Engineer: The target is a kinesin light chain from Pleosporales, possibly just one domain of it. Its helical site mixes aromatic and aliphatic side chains with polar and charged ones. How does a minibinder cover the greasy parts without leaving polar groups buried and unpartnered?

The target sequence is: MRALIWKCAITLFSDGRWKEAEDLFEQELQTRKRVLGDEHPHTLSSIGNLASTYGNQGRWKEAEELEVQVMEARKRVLGNEHPHTLTSIDNLA

The starting binder is: SIKKRLKRFLKFLKKNGASKSAQRLVRRVIKAVDDADDAGDAARMRQLRGIANIMLNQHQDMEDALQ

The predicted pose of the binder on its target:
Amino acid sequence: MRALIWKCAITLFSDGRWKEAEDLFEQELQTRKRVLGDEHPHTLSSIGNLASTYGNQGRWKEAEELEVQVMEARKRVLGNEHPHTLTSIDNLA
Amino acid sequence: SIKKRLKRFLKFLKKNGASKSAQRLVRRVIKAVDDADDAGDAARMRQLRGIANIMLNQHQDMEDALQ
């Protein structure tokens, strides 16, 4: 299931089908929140994926809000210099 | 750089026996990034950055799962 979701979402996203990709990542996010918890690294990845779909839909303010959430949580969970945290910082610059 | 990180993801997928469709998808994005960079197409690069971030999150998720 996990491998199919990311490939499907990437294909939809690449085809400009942002809303459909958003729906897949929202479902993934809700599942991961329930199973793994709100601040698990994989849950945070799902939030970042959702932010990417918002960005391409022109919803830059919502995308920025989600990326800030992800960055802050990654700092707490993974540390300030973790590659994922640094990626989050770079995304907001 | 994003291209270097995507190339690492492709290497990881090959090493771990991922499907050819997954490998092709990543390879296609790497080429698109390279082409957009060569053309100086900032709007296309912004779109590709979103796609790349999704792939990079997936790469880390898969590495974490192997731990």

Analyst: Every structure and binding effect here is computed rather than measured. The binder's third helix makes most of the contacts: its Ile51, Ile54 and Met55 meet target Ile10, while its Asp61 forms a salt bridge with target Arg32. The other two helices reach target Trp6.

Engineer: With that design as the reference, what does G50Y do on the third helix?

Analyst: Predicted affinity is about the same. The glycine hardly reaches the target, whereas tyrosine lies against target Ser52, Gly55, Asn56 and Trp60. The added contact brings no clear benefit, so the reference stays.

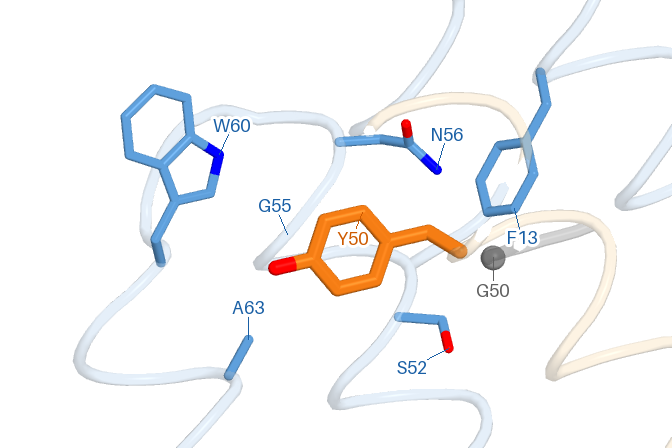
G50Y beside target Ser52, Gly55, Asn56 and Trp60, with the old side chain gray, the new one orange and target residues blue. Here and below, any dashes link polar atoms that lie close in one sampled model; only those that persist from model to model count as bonds in the text.

Engineer: What about Q58H with Q60D?

Analyst: Predicted affinity decreases. Histidine keeps the glutamine's contact with target Trp6, adds a hydrogen bond to it and reaches target Arg2. Aspartate retains the hydrogen bond to target His84. Burying its charge may be costly, but the two changes cannot be separated.

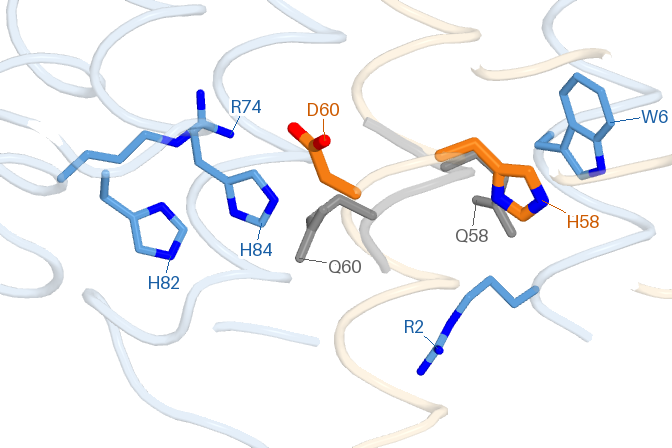
Q58H and Q60D near target Arg2, Trp6 and His84.

Engineer: And F9I with I54T?

Analyst: Predicted affinity decreases sharply, and the mutant cannot be placed reliably. In the reference, binder Phe9 rests on target Trp6, and binder Ile54 sits among target Ile10, Phe13 and Phe25. Smaller side chains, one of them polar, plausibly weaken this hydrophobic core.

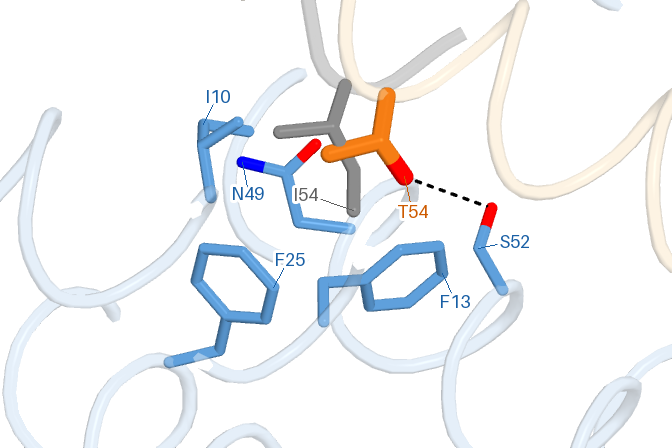
I54T with target Ile10, Phe13 and Phe25.

Engineer: How does Q47S fare?

Analyst: It leaves predicted affinity essentially unchanged. The binder trades packing against target Trp18 for a hydrogen bond to target Asn56, apparently an even exchange.

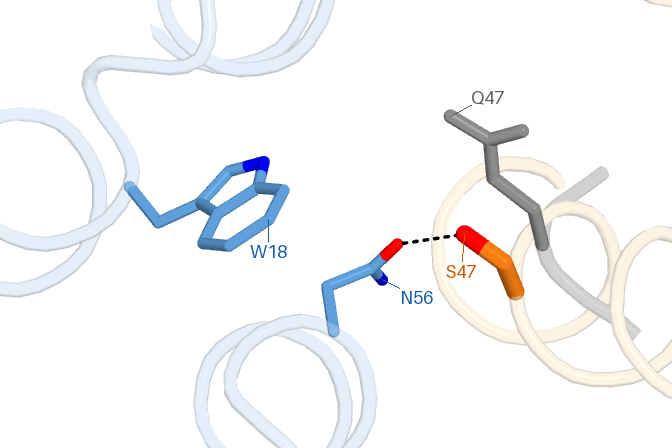
Q47S with target Trp18 and Asn56.

Engineer: Suppose the binder takes R49K and G50A.

Analyst: Predicted affinity holds about level. Neither arginine nor lysine keeps a lasting hold on the target, and the alanine's new contact with target Phe13 brings no evident gain.

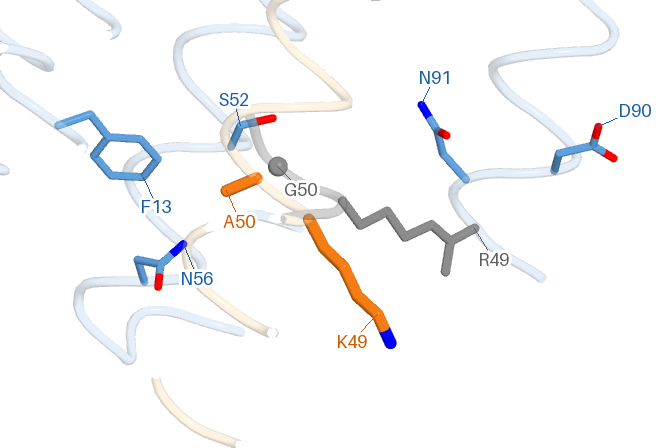
R49K and G50A with target Phe13, Ser52 and Asp90.

Engineer: On the second helix, what does L25N do?

Analyst: Predicted affinity decreases. Leucine lies against target Lys7 and Ile10, but asparagine only grazes the lysine. A short amide is probably a poor cover for that nonpolar surface.

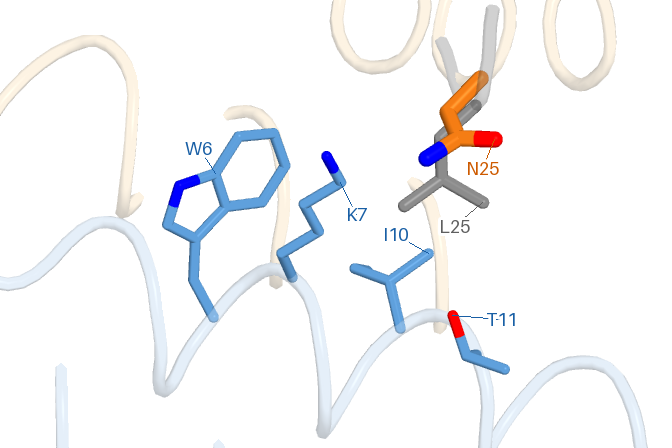
L25N with target Lys7 and Ile10.

Engineer: What about D64K, near the binder's C-terminus?

Analyst: There is a decrease in predicted affinity, with no dependable bound structure. The aspartate only brushes target Pro41 and His42, so contacts explain little. Positive charge may be unwelcome there.

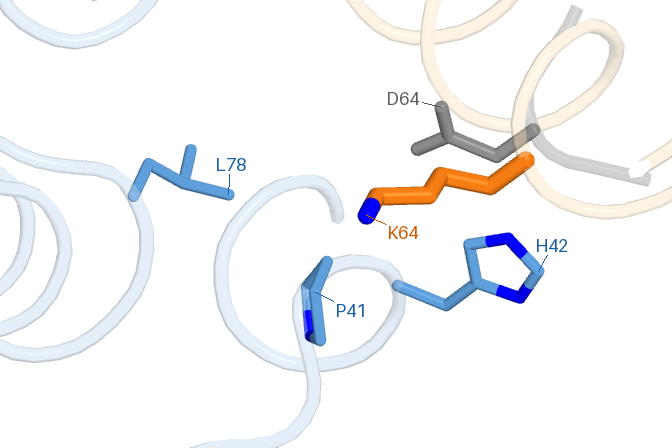
D64K with target Pro41 and His42.

Engineer: What happens with G50Y and Q60M together?

Analyst: Predicted affinity increases, and this mutant becomes the reference. Tyrosine again covers target Ser52, Gly55 and Asn56. Methionine gives up the glutamine's hydrogen bond to target His84 and packs against both that ring and target Thr87. Since G50Y alone is neutral, the flexible, nonpolar methionine probably matters, alone or in concert with the tyrosine.

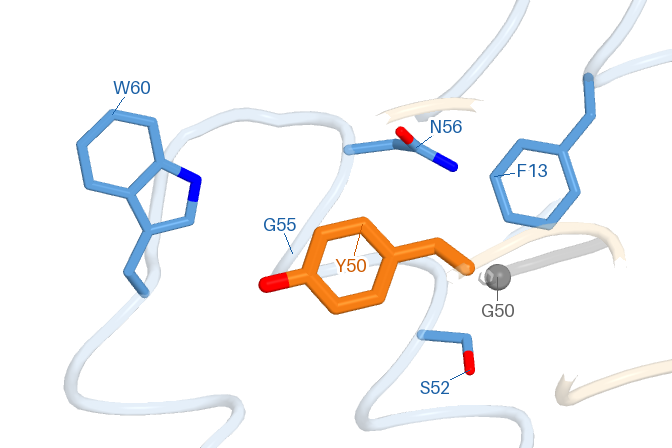
G50Y with target Ser52, Gly55 and Asn56.

Engineer: From there, what does Q58A do?

Analyst: Predicted affinity increases, so the alanine is carried forward. It still touches target Trp6, and binder Ile54 and Met62 now reach that ring too. Removing the long polar side chain seems to let hydrophobic neighbours close around the tryptophan.

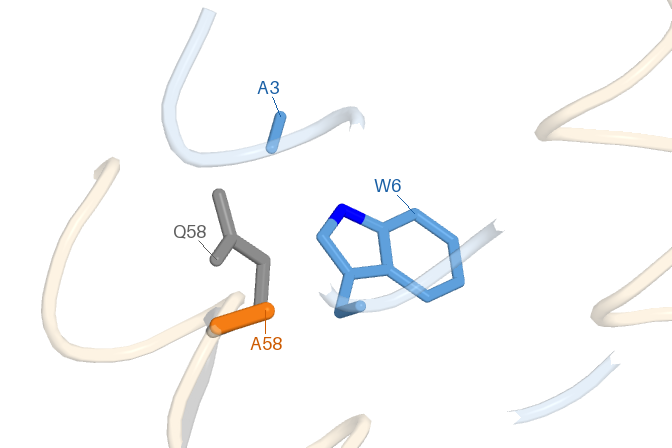
Q58A with target Ala3 and Trp6.

Engineer: And M60D?

Analyst: This mutant decreases predicted affinity. Aspartate touches target His84 as methionine does, while binder Arg5 swaps its salt bridge with target Asp90 for a hydrogen bond to target Thr87. A carboxylate is costly to strip of water, which could also explain the earlier mutant containing Q60D.

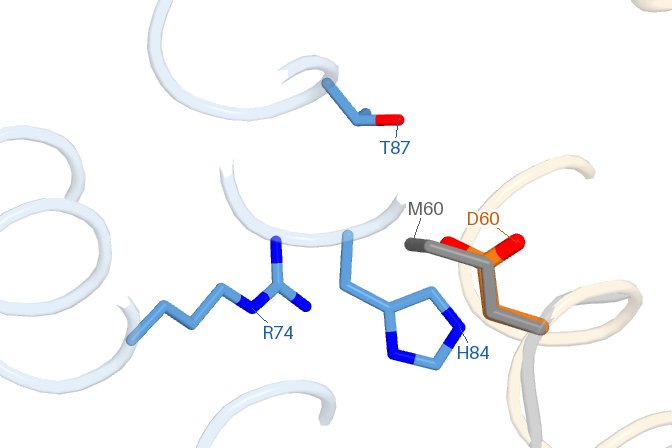
M60D with target Arg74, His84 and Thr87.

Engineer: What about A22K with V26H on the second helix?

Analyst: Predicted affinity decreases, and the binder shifts position. Both original residues touch target Trp6; lysine still does, but histidine has no stable contact. Binder Ser21 and Leu25 also let go of target Lys7. Larger polar groups may fit poorly here, though either change could be responsible.

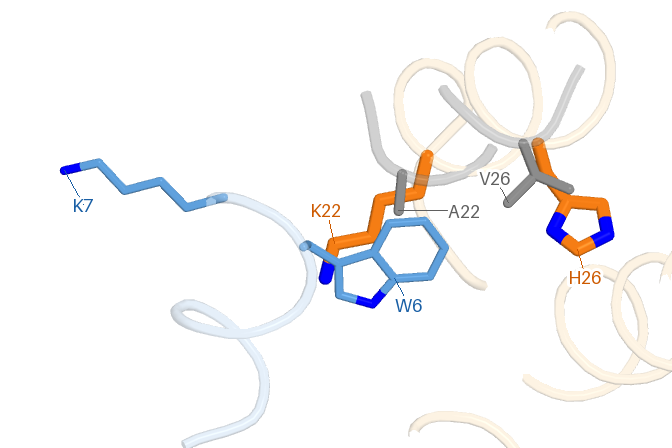
A22K and V26H with target Trp6 and Lys7.

Engineer: What does N53R do on the third helix?

Analyst: It increases predicted affinity and gives a new reference. Asparagine scarcely reaches the target. Arginine forms a salt bridge with target Glu64, lies along target Asn91 and hydrogen-bonds to its backbone. Length and positive charge together appear to suit these partners.

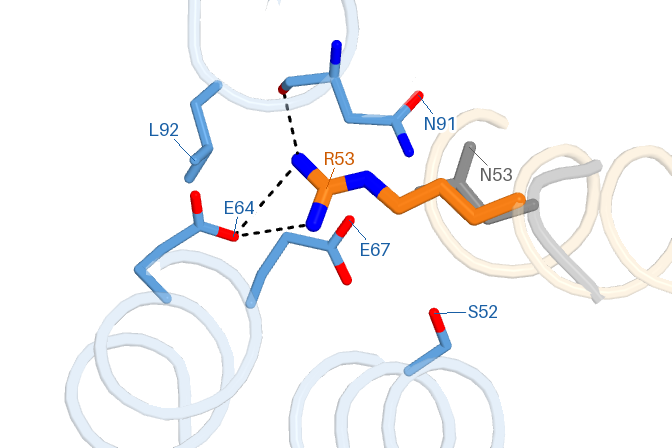
N53R with target Glu64 and Asn91.

Engineer: And Q47E?

Analyst: Predicted affinity hardly moves. Glutamine and glutamate both merely skim target Asn56, so the charge probably stays in water.

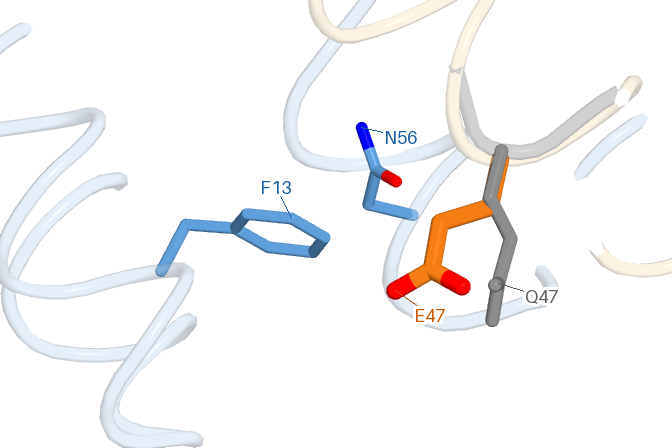
Q47E with target Phe13 and Asn56.

Engineer: How about R46N with A58S?

Analyst: The pair decreases predicted affinity. Asparagine loses most of the arginine's contact with target Trp60. Serine still touches target Trp6, but brings a hydroxyl to the ring and favors a helix less than alanine does. Either change could contribute.

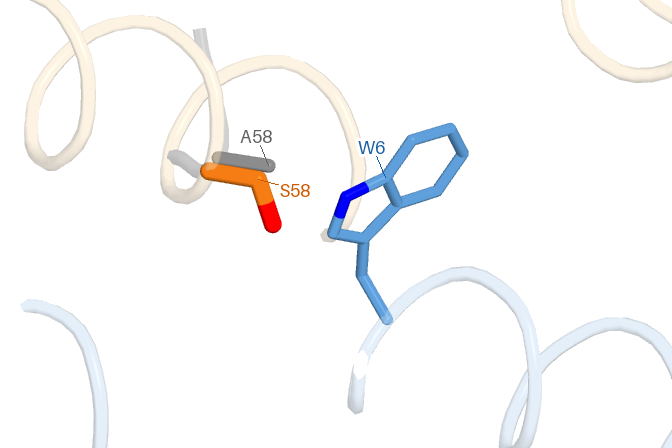
A58S with target Trp6.

Engineer: What follows from R53L with M60Y?

Analyst: A large decrease in predicted affinity. Leucine still touches target Asn91 but can make neither the backbone hydrogen bond nor the salt bridge to target Glu64. Tyrosine keeps target His84 and loses target Thr87. Both positions give up contacts, so neither can take all the blame.

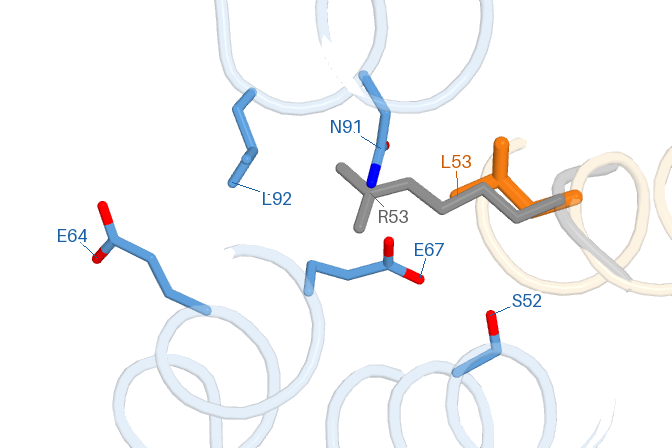
R53L with target Glu64 and Asn91.

Engineer: And L13F, on the first helix, with D64G?

Analyst: Predicted affinity decreases steeply. Phenylalanine presses on target Trp6, which leucine barely reaches, but binder Ala22 and Val26 lose that ring. Glycine drops the aspartate's faint contacts. Crowding at the tryptophan, a frayed helix end, or both could be the cause.

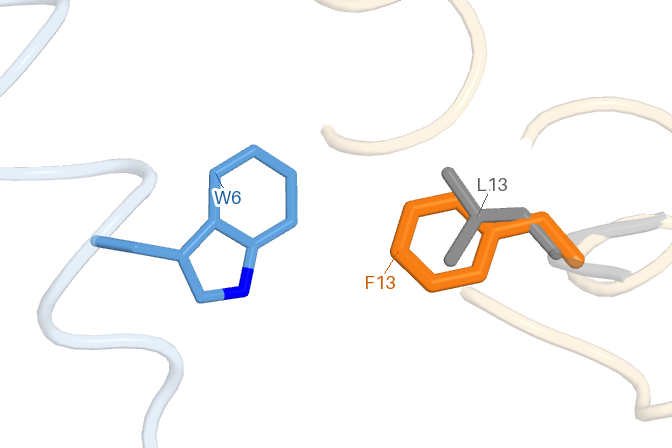
L13F with target Trp6.

Engineer: What does R46Q do?

Analyst: Predicted affinity stays about where it is, although the contact with target Trp60 disappears. That contact seems dispensable, which casts suspicion on A58S in the earlier pair without proving it responsible.

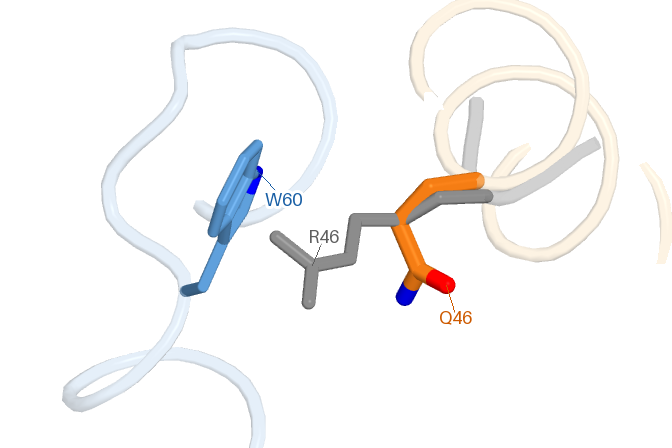
R46Q with target Trp60.

Engineer: What about R46A with M60E?

Analyst: Predicted affinity decreases greatly. Alanine loses target Trp60, while glutamate touches target His84 and hydrogen-bonds to target Thr87. Given the R46Q and M60D results, the acid is the likelier cause: one hydrogen bond may not repay burying a charge.

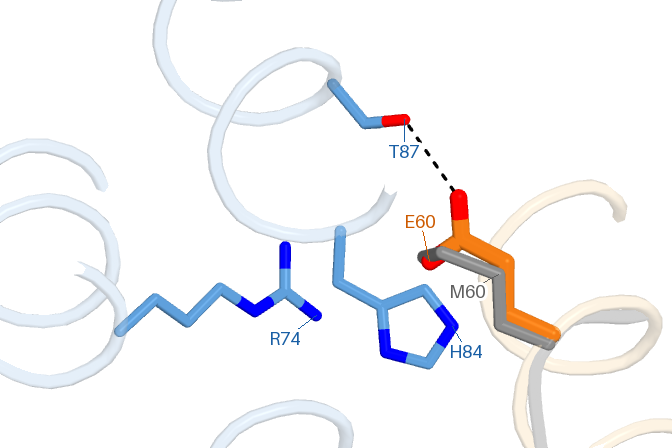
M60E with target Arg74, His84 and Thr87.

Engineer: And M62L with D64M?

Analyst: No clear difference in predicted affinity emerges. Leucine largely withdraws from target Trp6, while the new methionine settles against target Pro41 and His84, beyond the aspartate's light contacts. The effects may cancel or both be small, but an acid is evidently not essential at binder position 64.

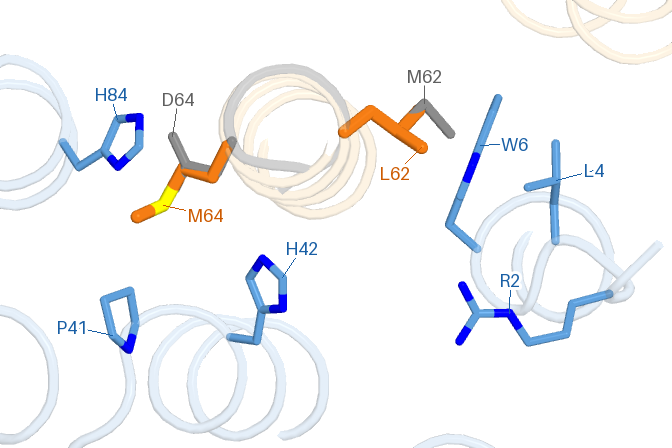
M62L and D64M with target Trp6, Pro41 and His84.

Engineer: Which design is best overall?

Analyst: The one carrying G50Y, N53R, Q58A and Q60M. Its predicted affinity is far above that of the starting binder, and its interface is modelled with confidence.

Its sequence is: SIKKRLKRFLKFLKKNGASKSAQRLVRRVIKAVDDADDAGDAARMRQLRYIARIMLNAHMDMEDALQ

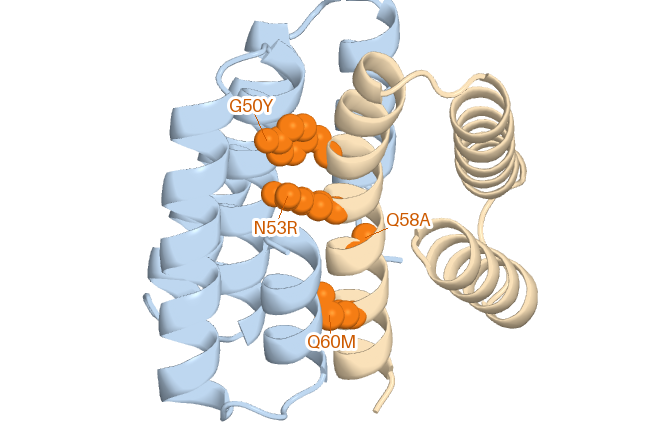
The final complex, with the target pale blue, the binder pale orange and side chains that differ from the start as orange spheres.

Engineer: So what does this target want from a binder?

Analyst: The predictions favor a close, nonpolar cover over target Trp6 and Ile10, supplied by binder Phe9, Ala22, Leu25, Val26, Ile51, Ile54 and Met55, with a small alanine at binder position 58. They favor methionine at binder position 60, against target His84 and Thr87, and arginine at binder position 53, reaching target Glu64 and Asn91.

The best model also keeps binder Asp61 paired with target Arg32, and binder Asn57 bonded to target Asn49, though no mutant tests either. Binder Tyr50 adds surface without a demonstrated benefit of its own, and binder positions 46, 47 and 49 appear tolerant.

On the binder, the predictions argue against acids at position 60, asparagine at 25 and lysine at 64. Less firmly, since those changes come in pairs, they discourage shrinking Ile54 or adding bulk or polarity around target Trp6.